Interviewer: The target is the bacterial transcriptional regulator MraZ: MFIGEYQHNIDPKKRLALPSKFRKELGNKVVVTRGLDKCLFVYPAKIWKELAEKLGTLPMGESTTRSFVRLMLAGAVEGDMDSQGRVLLPEYLKEYAGLDKNVTVAGLFNRLEIWDEKKWNTYKTKAEENTDEIAEQLGKLGIY

The starting binder is a nanobody: EVQLVESGGGLVQAGGSLRLSCVASGIIFSNFLMAWYRQPPGNERDWVATIIGDSINYADSVKGRFTVSRDNAKNTLYLQMNSLEPEDTATYYCWDFDTIIWGQGTLVTVSS

Backbone model:
Amino acid sequence: MFIGEYQHNIDPKKRLALPSKFRKELGNKVVVTRGLDKCLFVYPAKIWKELAEKLGTLPMGESTTRSFVRLMLAGAVEGDMDSQGRVLLPEYLKEYAGLDKNVTVAGLFNRLEIWDEKKWNTYKTKAEENTDEIAEQLGKLGIY
Amino acid sequence: EVQLVESGGGLVQAGGSLRLSCVASGIIFSNFLMAWYRQPPGNERDWVATIIGDSINYADSVKGRFTVSRDNAKNTLYLQMNSLEPEDTATYYCWDFDTIIWGQGTLVTVSS
Repeated sequence: MFIGEYQHNIDPKKRLALPSKFRKELGNKVVVTRGLDKCLFVYPAKIWKELAEKLGTLPMGESTTRSFVRLMLAGAVEGDMDSQGRVLLPEYLKEYAGLDKNVTVAGLFNRLEIWDEKKWNTYKTKAEENTDEIAEQLGKLGIY
Repeated sequence: EVQLVESGGGLVQAGGSLRLSCVASGIIFSNFLMAWYRQPPGNERDWVATIIGDSINYADSVKGRFTVSRDNAKNTLYLQMNSLEPEDTATYYCWDFDTIIWGQGTLVTVSS
């Protein structure tokens, strides 16, 4: 389970160190792909395999379904974390998510999300303004 | 913990109707991609319907009889099942893009 947000930087070699707190749960191999809302998703390879298998069962005859499956599966790159917990971010993924040097890595239960830091701060500000709605949803789940 | 909870199943006569509900227990980050699947007794899970954004698609076997709708304020996905046939007997599962684990499902039994 991944929880919390961390501010990090993409280095000149296009690598991003993932939070050390998450590295054991991520394992040695991760998958990075396009996320919703112009961010990147990062999955442990085991979780990605389960998701990819489910995505592969979706009907490909409908153009919206076909476009979504192509976006997620064809854009995915499997990568090894190096000894410093860094993963390579391909340029096409950085461009998709509008990533600059400063990023936020957010833990979202079964995945991480990589956001441009400014976009994340805007999102976070809106979420804090709507705290009552968020607390109500969490109460339904017994989270707090 | 995050999970999807299906309800609304039961025993119904052929030709009858049921409405299934799937409530997202937890934080739902997108509601962008959700689906209904079913598992007939002794068989593998089969795709029933998918909602992606505003686009809804159905398996040929249920087109015209089943309708998907969504209430984003309640984080609830619905499956309205009309003109039920014995072949629709199955455990029905919902699936959300953000939820990897399958729930226990809700059993629908259609008697002839």

Where do they meet?

Designer: The site on MraZ includes helical residues such as Leu51, Lys54 and Phe68, strand residues Leu36, Phe41 and Arg111, and loops around Glu62 and Phe109. The structures and binding outcomes here all come from computer prediction, not measurement. Numbering is sequential along each chain, with no antibody scheme. Each step alters the parent, the best nanobody so far.

Interviewer: Does tryptophan in place of Phe32, in CDR1, improve binding?

Designer: No, the prediction is a regression. Phe32 rests against the target's Leu36 and Phe68, whereas the variant has no reliable placement. The larger ring may not fit.

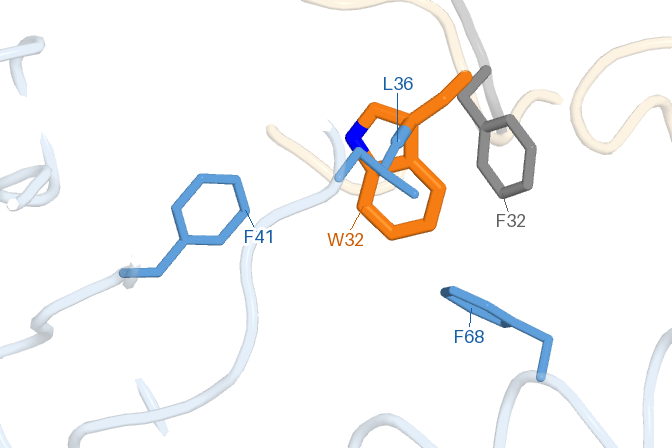
Tryptophan replaces Phe32 near MraZ Leu36, Phe41 and Phe68, with the old side chain gray, the new one orange and target residues blue. Each close-up shows one of several predicted models, with close polar atoms joined by dashes; the text goes by what most predictions agree on, which may be fewer bonds.

Interviewer: Does tyrosine in place of Asn57, in CDR2, raise, lower or preserve binding?

Designer: It lowers predicted binding. Asn57 hydrogen-bonds to the target's Glu62, and with tyrosine the complex becomes uncertain. Perhaps the ring is too bulky beside that loop.

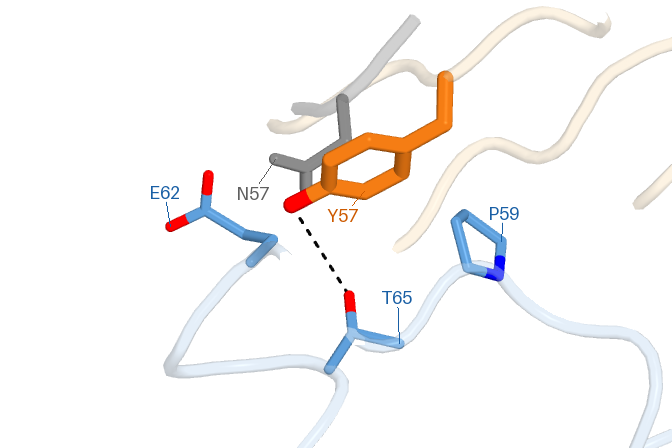
Tyrosine replaces Asn57 near MraZ Pro59, Glu62 and Thr65.

Interviewer: How would you classify isoleucine in place of Phe97, in CDR3?

Designer: Expected binding decreases. Phe97 nestles among the target's Phe41, Leu51, Phe68 and Met72, and the variant finds no convincing pose. Hydrophobicity alone seems insufficient there.

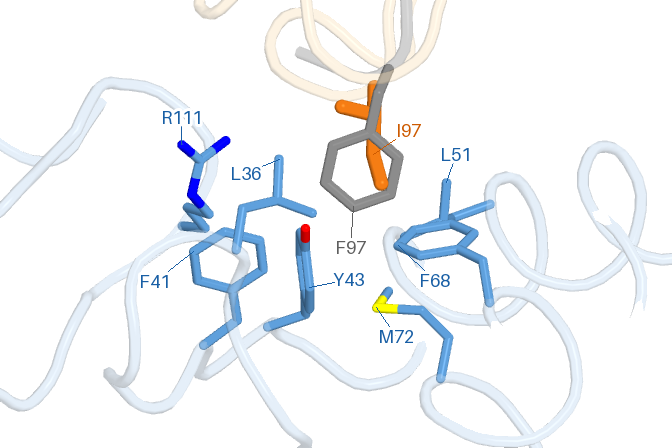
Isoleucine replaces Phe97 among MraZ Phe41, Leu51, Phe68 and Met72.

Interviewer: Is asparagine in place of Asp98, next door, an improvement?

Designer: Yes, a predicted improvement, and it becomes the parent. The salt bridge to the target's Arg111 turns into a hydrogen bond, while the backbone bond to its Asn110 persists. The binder's Leu33 and Trp95 also reach the target's Leu58. A neutral amide may be cheaper to bury than a charge.

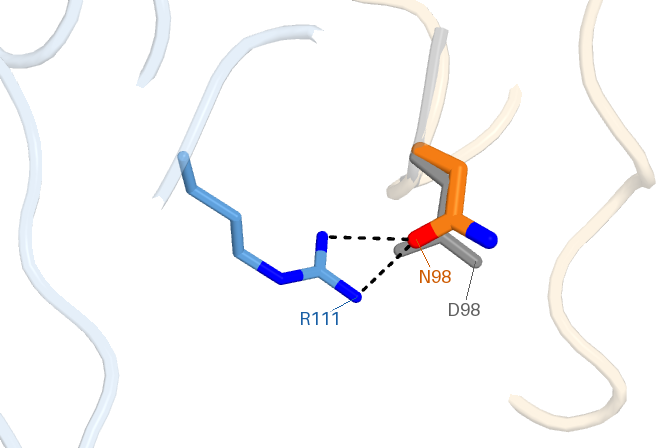
Asparagine replaces Asp98 beside MraZ Arg111.

Interviewer: What does valine in place of Phe32 do?

Designer: It lowers modelled binding. Valine still touches the target's Leu36 and Phe68, but the binder's Trp95 loses MraZ Leu58 and its Ile100 loses MraZ Glu50. A smaller side chain may seat the nanobody less snugly.

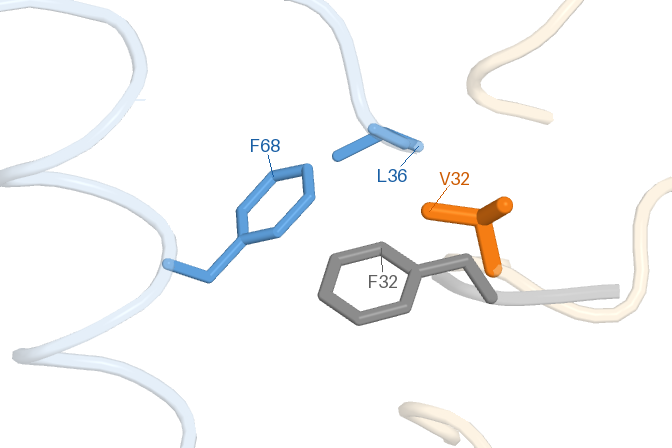
Valine replaces Phe32 beside MraZ Leu36 and Phe68.

Interviewer: And the effect of alanine in place of Ile101, in CDR3?

Designer: Predicted binding decreases, with no dependable pose. Ile101 bonds to the target's Lys54 through its backbone, which alanine also has, so the contacts don't explain this.

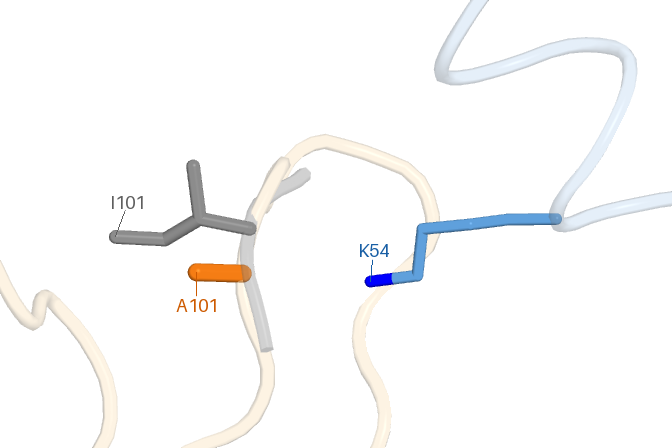
Alanine replaces Ile101 near MraZ Lys54.

Interviewer: Does serine in place of Met34, in CDR1, improve things?

Designer: Yes, computed binding improves, giving a new parent. Neither residue makes lasting contact with MraZ, so the interface offers no explanation.

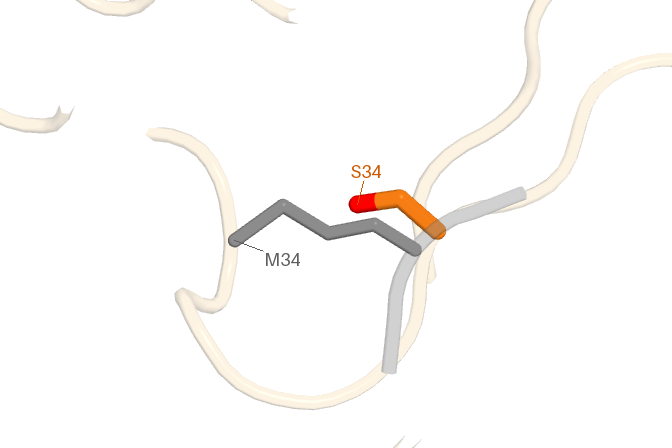
Serine replaces Met34, with no target residue close enough to draw.

Interviewer: Which way does tyrosine in place of Phe32 move binding?

Designer: Down, in the prediction. Tyrosine keeps the target's Leu36 and Phe68 and adds a hydrogen bond to its Asp37. That bond may not repay the cost of bringing a hydroxyl into greasy surroundings.

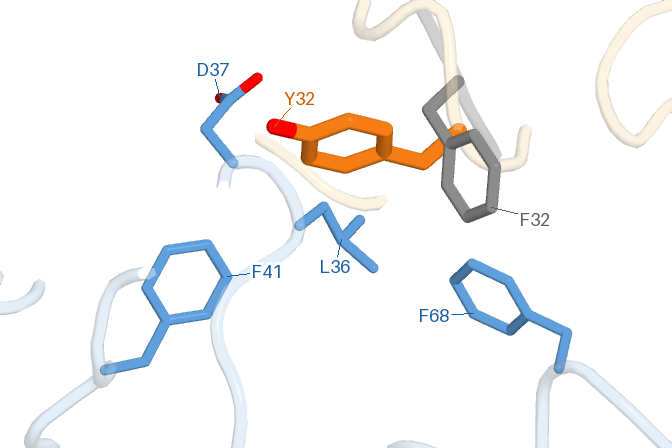
Tyrosine replaces Phe32 near MraZ Leu36, Asp37, Phe41 and Phe68.

Interviewer: How do you classify phenylalanine in place of Ser30, glutamate in place of Ile52 and isoleucine in place of Thr99, together?

Designer: Expected binding increases, and the parent takes all three. In CDR2, Ile52 lies against the target's Thr64 and Phe68. Glu52 instead meets its Met60 and hydrogen-bonds to Thr65 and the backbone of Gly61 and Glu62. A carboxylate suits a loop's exposed backbone amides.

In CDR3, Thr99 only grazes the target's Asn110, while Ile99 bonds to it through the backbone. Position 30, in CDR1, has no persistent contact either way. The binder's Tyr37 loses MraZ Thr57, and its Ile28 gains MraZ Phe109. This step alone can't apportion credit.

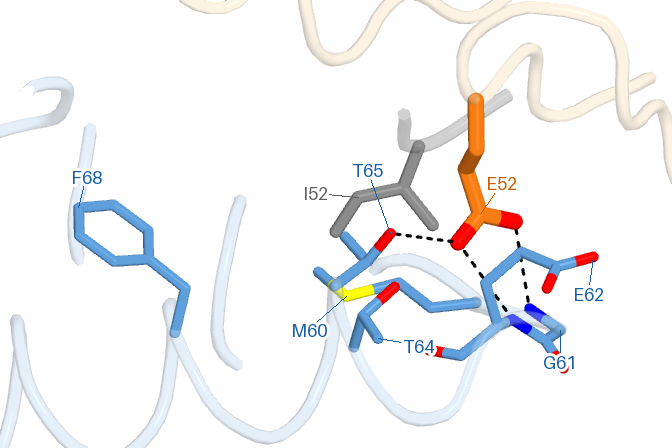
Glutamate replaces Ile52 near MraZ Met60, Gly61, Glu62 and Thr65.

Interviewer: Do valine in place of Leu33, arginine in place of Trp95 and glutamine in place of Asn98 improve on that?

Designer: No, they bring a large predicted regression and no trustworthy pose. In the parent, Leu33 touches the target's Leu58 and Thr65, Trp95 covers its Leu51, Lys54 and Leu58, and Asn98 bonds to its Arg111. Arginine beside leucines and a lysine looks unfavorable, but the replacements aren't separated.

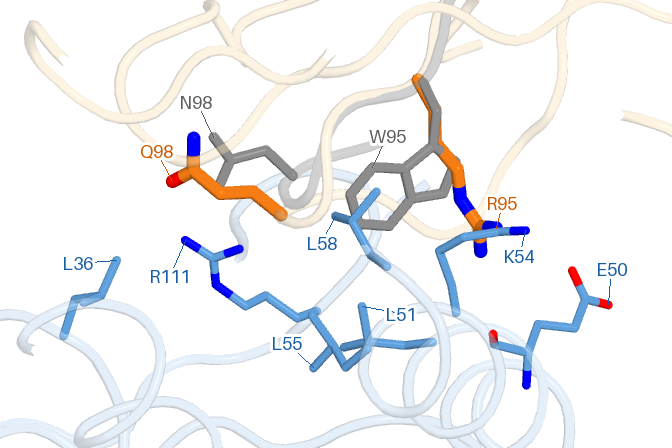
Arginine replaces Trp95 and glutamine replaces Asn98, overlaid on the parent's pose near MraZ Leu51, Lys54, Leu58 and Arg111.

Interviewer: What about isoleucine in place of both Phe32 and Glu52, with valine in place of Ile100?

Designer: They lower modelled binding sharply, and the nanobody shifts. Ile32 keeps the target's Leu36 and Phe68 but loses its Thr65. Ile52 gives up the glutamate's hydrogen bonds. Val100, in CDR3, keeps the target's Glu50 and gains a backbone bond to Lys54, but loses Tyr43 and Leu51. Any of these could contribute.

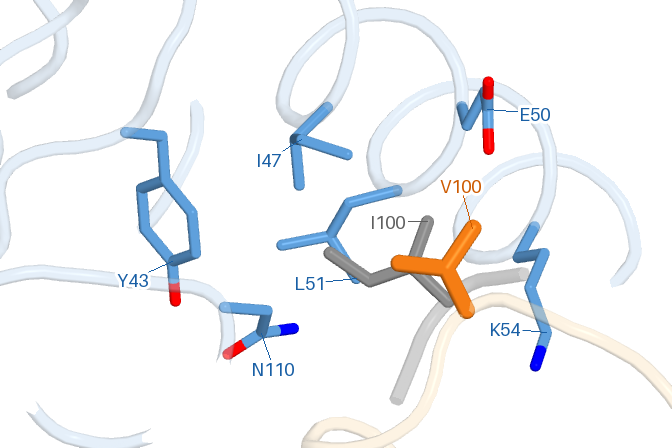
Valine replaces Ile100 near MraZ Tyr43, Glu50, Leu51 and Lys54.

Interviewer: Classify tyrosine in place of Ser55, valine in place of Asn57 and alanine in place of Asn98.

Designer: Predicted binding decreases. Tyr55, in CDR2, leans on the target's Gly61 and Glu62 but lacks serine's hydrogen bond to Glu62. Position 57 just brushes MraZ Gly61 either way. Ala98 makes a backbone bond to the target's Asn110 but loses its Arg111. The missing side-chain bonds are a plausible joint cause.

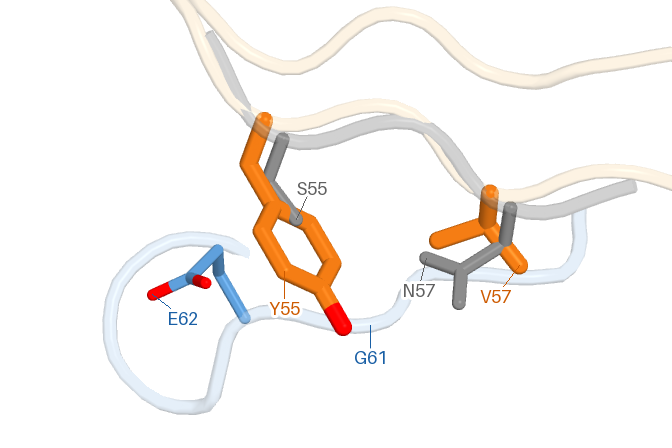
Tyrosine replaces Ser55 and valine replaces Asn57 beside MraZ Gly61 and Glu62.

Interviewer: Is valine in place of Ile100, alone, an improvement?

Designer: No, expected binding is neither appreciably better nor worse, so the parent stays. Valine keeps the target's Glu50 and Leu51 and trades its Tyr43 for Ile47. Either branched side chain seems adequate.

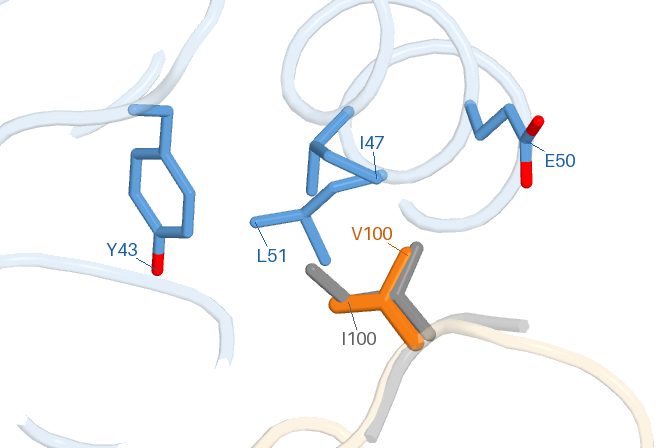
Valine replaces Ile100 near MraZ Tyr43, Ile47, Glu50 and Leu51.

Interviewer: What follows from glycine in place of Glu52, glutamine in place of Phe97 and methionine in place of Ile100?

Designer: Computed binding falls steeply, with no credible placement. Glycine removes the carboxylate that holds the target's loop, glutamine puts a polar group where Phe97 meets hydrophobic residues, and methionine changes the shape facing MraZ Tyr43, Glu50 and Leu51. Their shares are unknown.

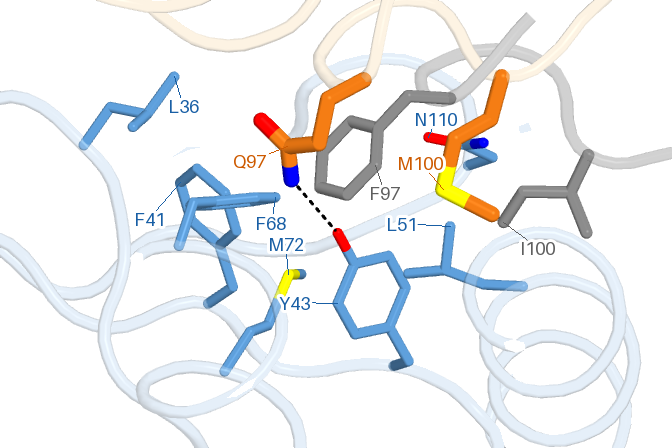
Glutamine replaces Phe97 and methionine replaces Ile100 near MraZ Phe41, Tyr43, Leu51 and Met72.

Interviewer: Where does leucine in place of Phe97 fall?

Designer: Predicted binding decreases greatly. Leucine keeps the target's Leu51 and Leu55 but loses its Phe41 and Met72, suggesting that the pocket needs the ring's reach.

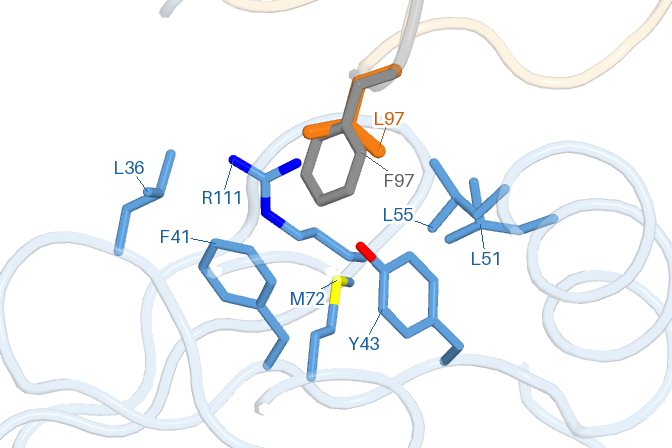
Leucine replaces Phe97 among MraZ Phe41, Leu51, Leu55 and Met72.

Interviewer: Does isoleucine in place of Glu52, by itself, improve binding?

Designer: No, it is a large modelled regression. Isoleucine returns to the target's Thr64 and Phe68, and the hydrogen bonds to its Gly61, Glu62 and Thr65 vanish. This isolates Glu52 as important to the parent, probably through those bonds.

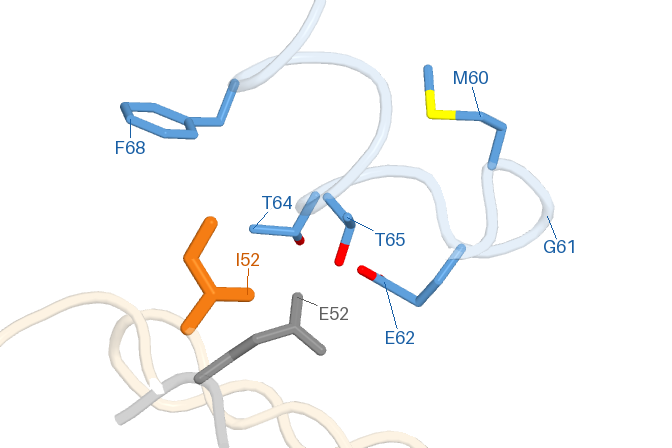
Isoleucine replaces Glu52 near MraZ Gly61, Glu62, Thr64, Thr65 and Phe68.

Interviewer: Does asparagine in place of Phe97 raise, lower or preserve binding?

Designer: It lowers expected binding drastically, leaving the pose unresolved. A small polar amide presumably can't fill the space between the target's Phe41, Leu51, Leu55 and Met72.

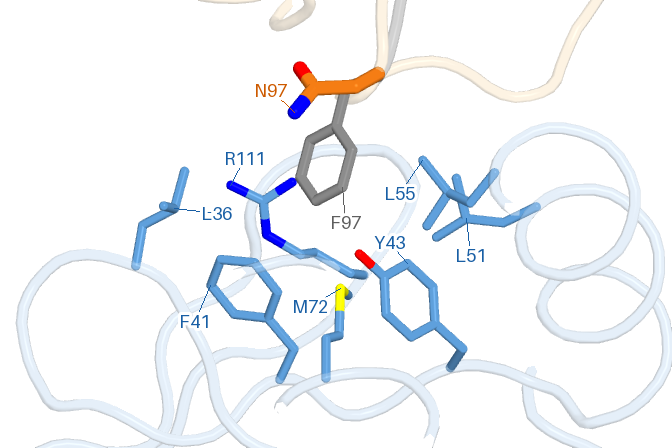
Asparagine replaces Phe97, overlaid on the parent's pose among MraZ Phe41, Leu51, Leu55 and Met72.

Interviewer: Which design comes out best?

Designer: The parent carrying Phe30, Ser34, Glu52, Asn98 and Ile99, with a confidently modelled interface and far better predicted binding than the start: EVQLVESGGGLVQAGGSLRLSCVASGIIFFNFLSAWYRQPPGNERDWVATIEGDSINYADSVKGRFTVSRDNAKNTLYLQMNSLEPEDTATYYCWDFNIIIWGQGTLVTVSS

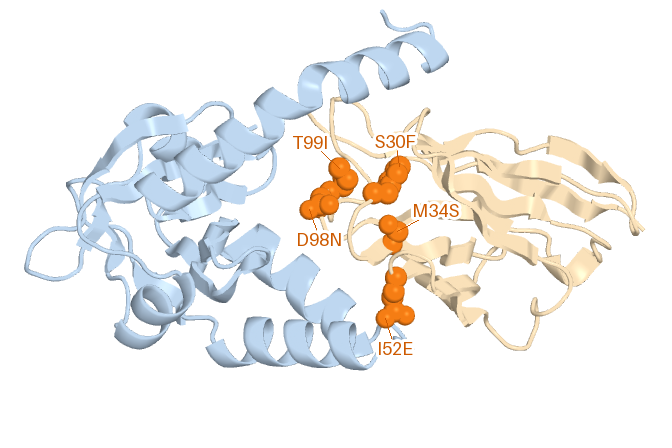
The final complex shows MraZ in pale blue and the nanobody in pale orange, with side chains that differ from the start as orange spheres.

Interviewer: So what does MraZ want from a binder?

Designer: The predictions favor hydrophobic packing supported by well-placed hydrogen bonds. Phenylalanine suits binder position 97, against the target's Phe41, Leu51, Leu55 and Met72, and position 32, against its Leu36 and Phe68. The binder's Leu33 and Trp95 cover MraZ Leu58, though neither is tested alone, and position 100 accepts isoleucine or valine.

Among polar contacts, they favor glutamate at binder position 52, facing the target's Gly61, Glu62 and Thr65, and asparagine over aspartate at 98, facing its Arg111. They also prefer Ser34 to methionine and Ile101 to alanine, for unclear reasons. They disfavor aliphatic or polar residues at 97, tryptophan, tyrosine or valine at 32, isoleucine at 52 and tyrosine at 57.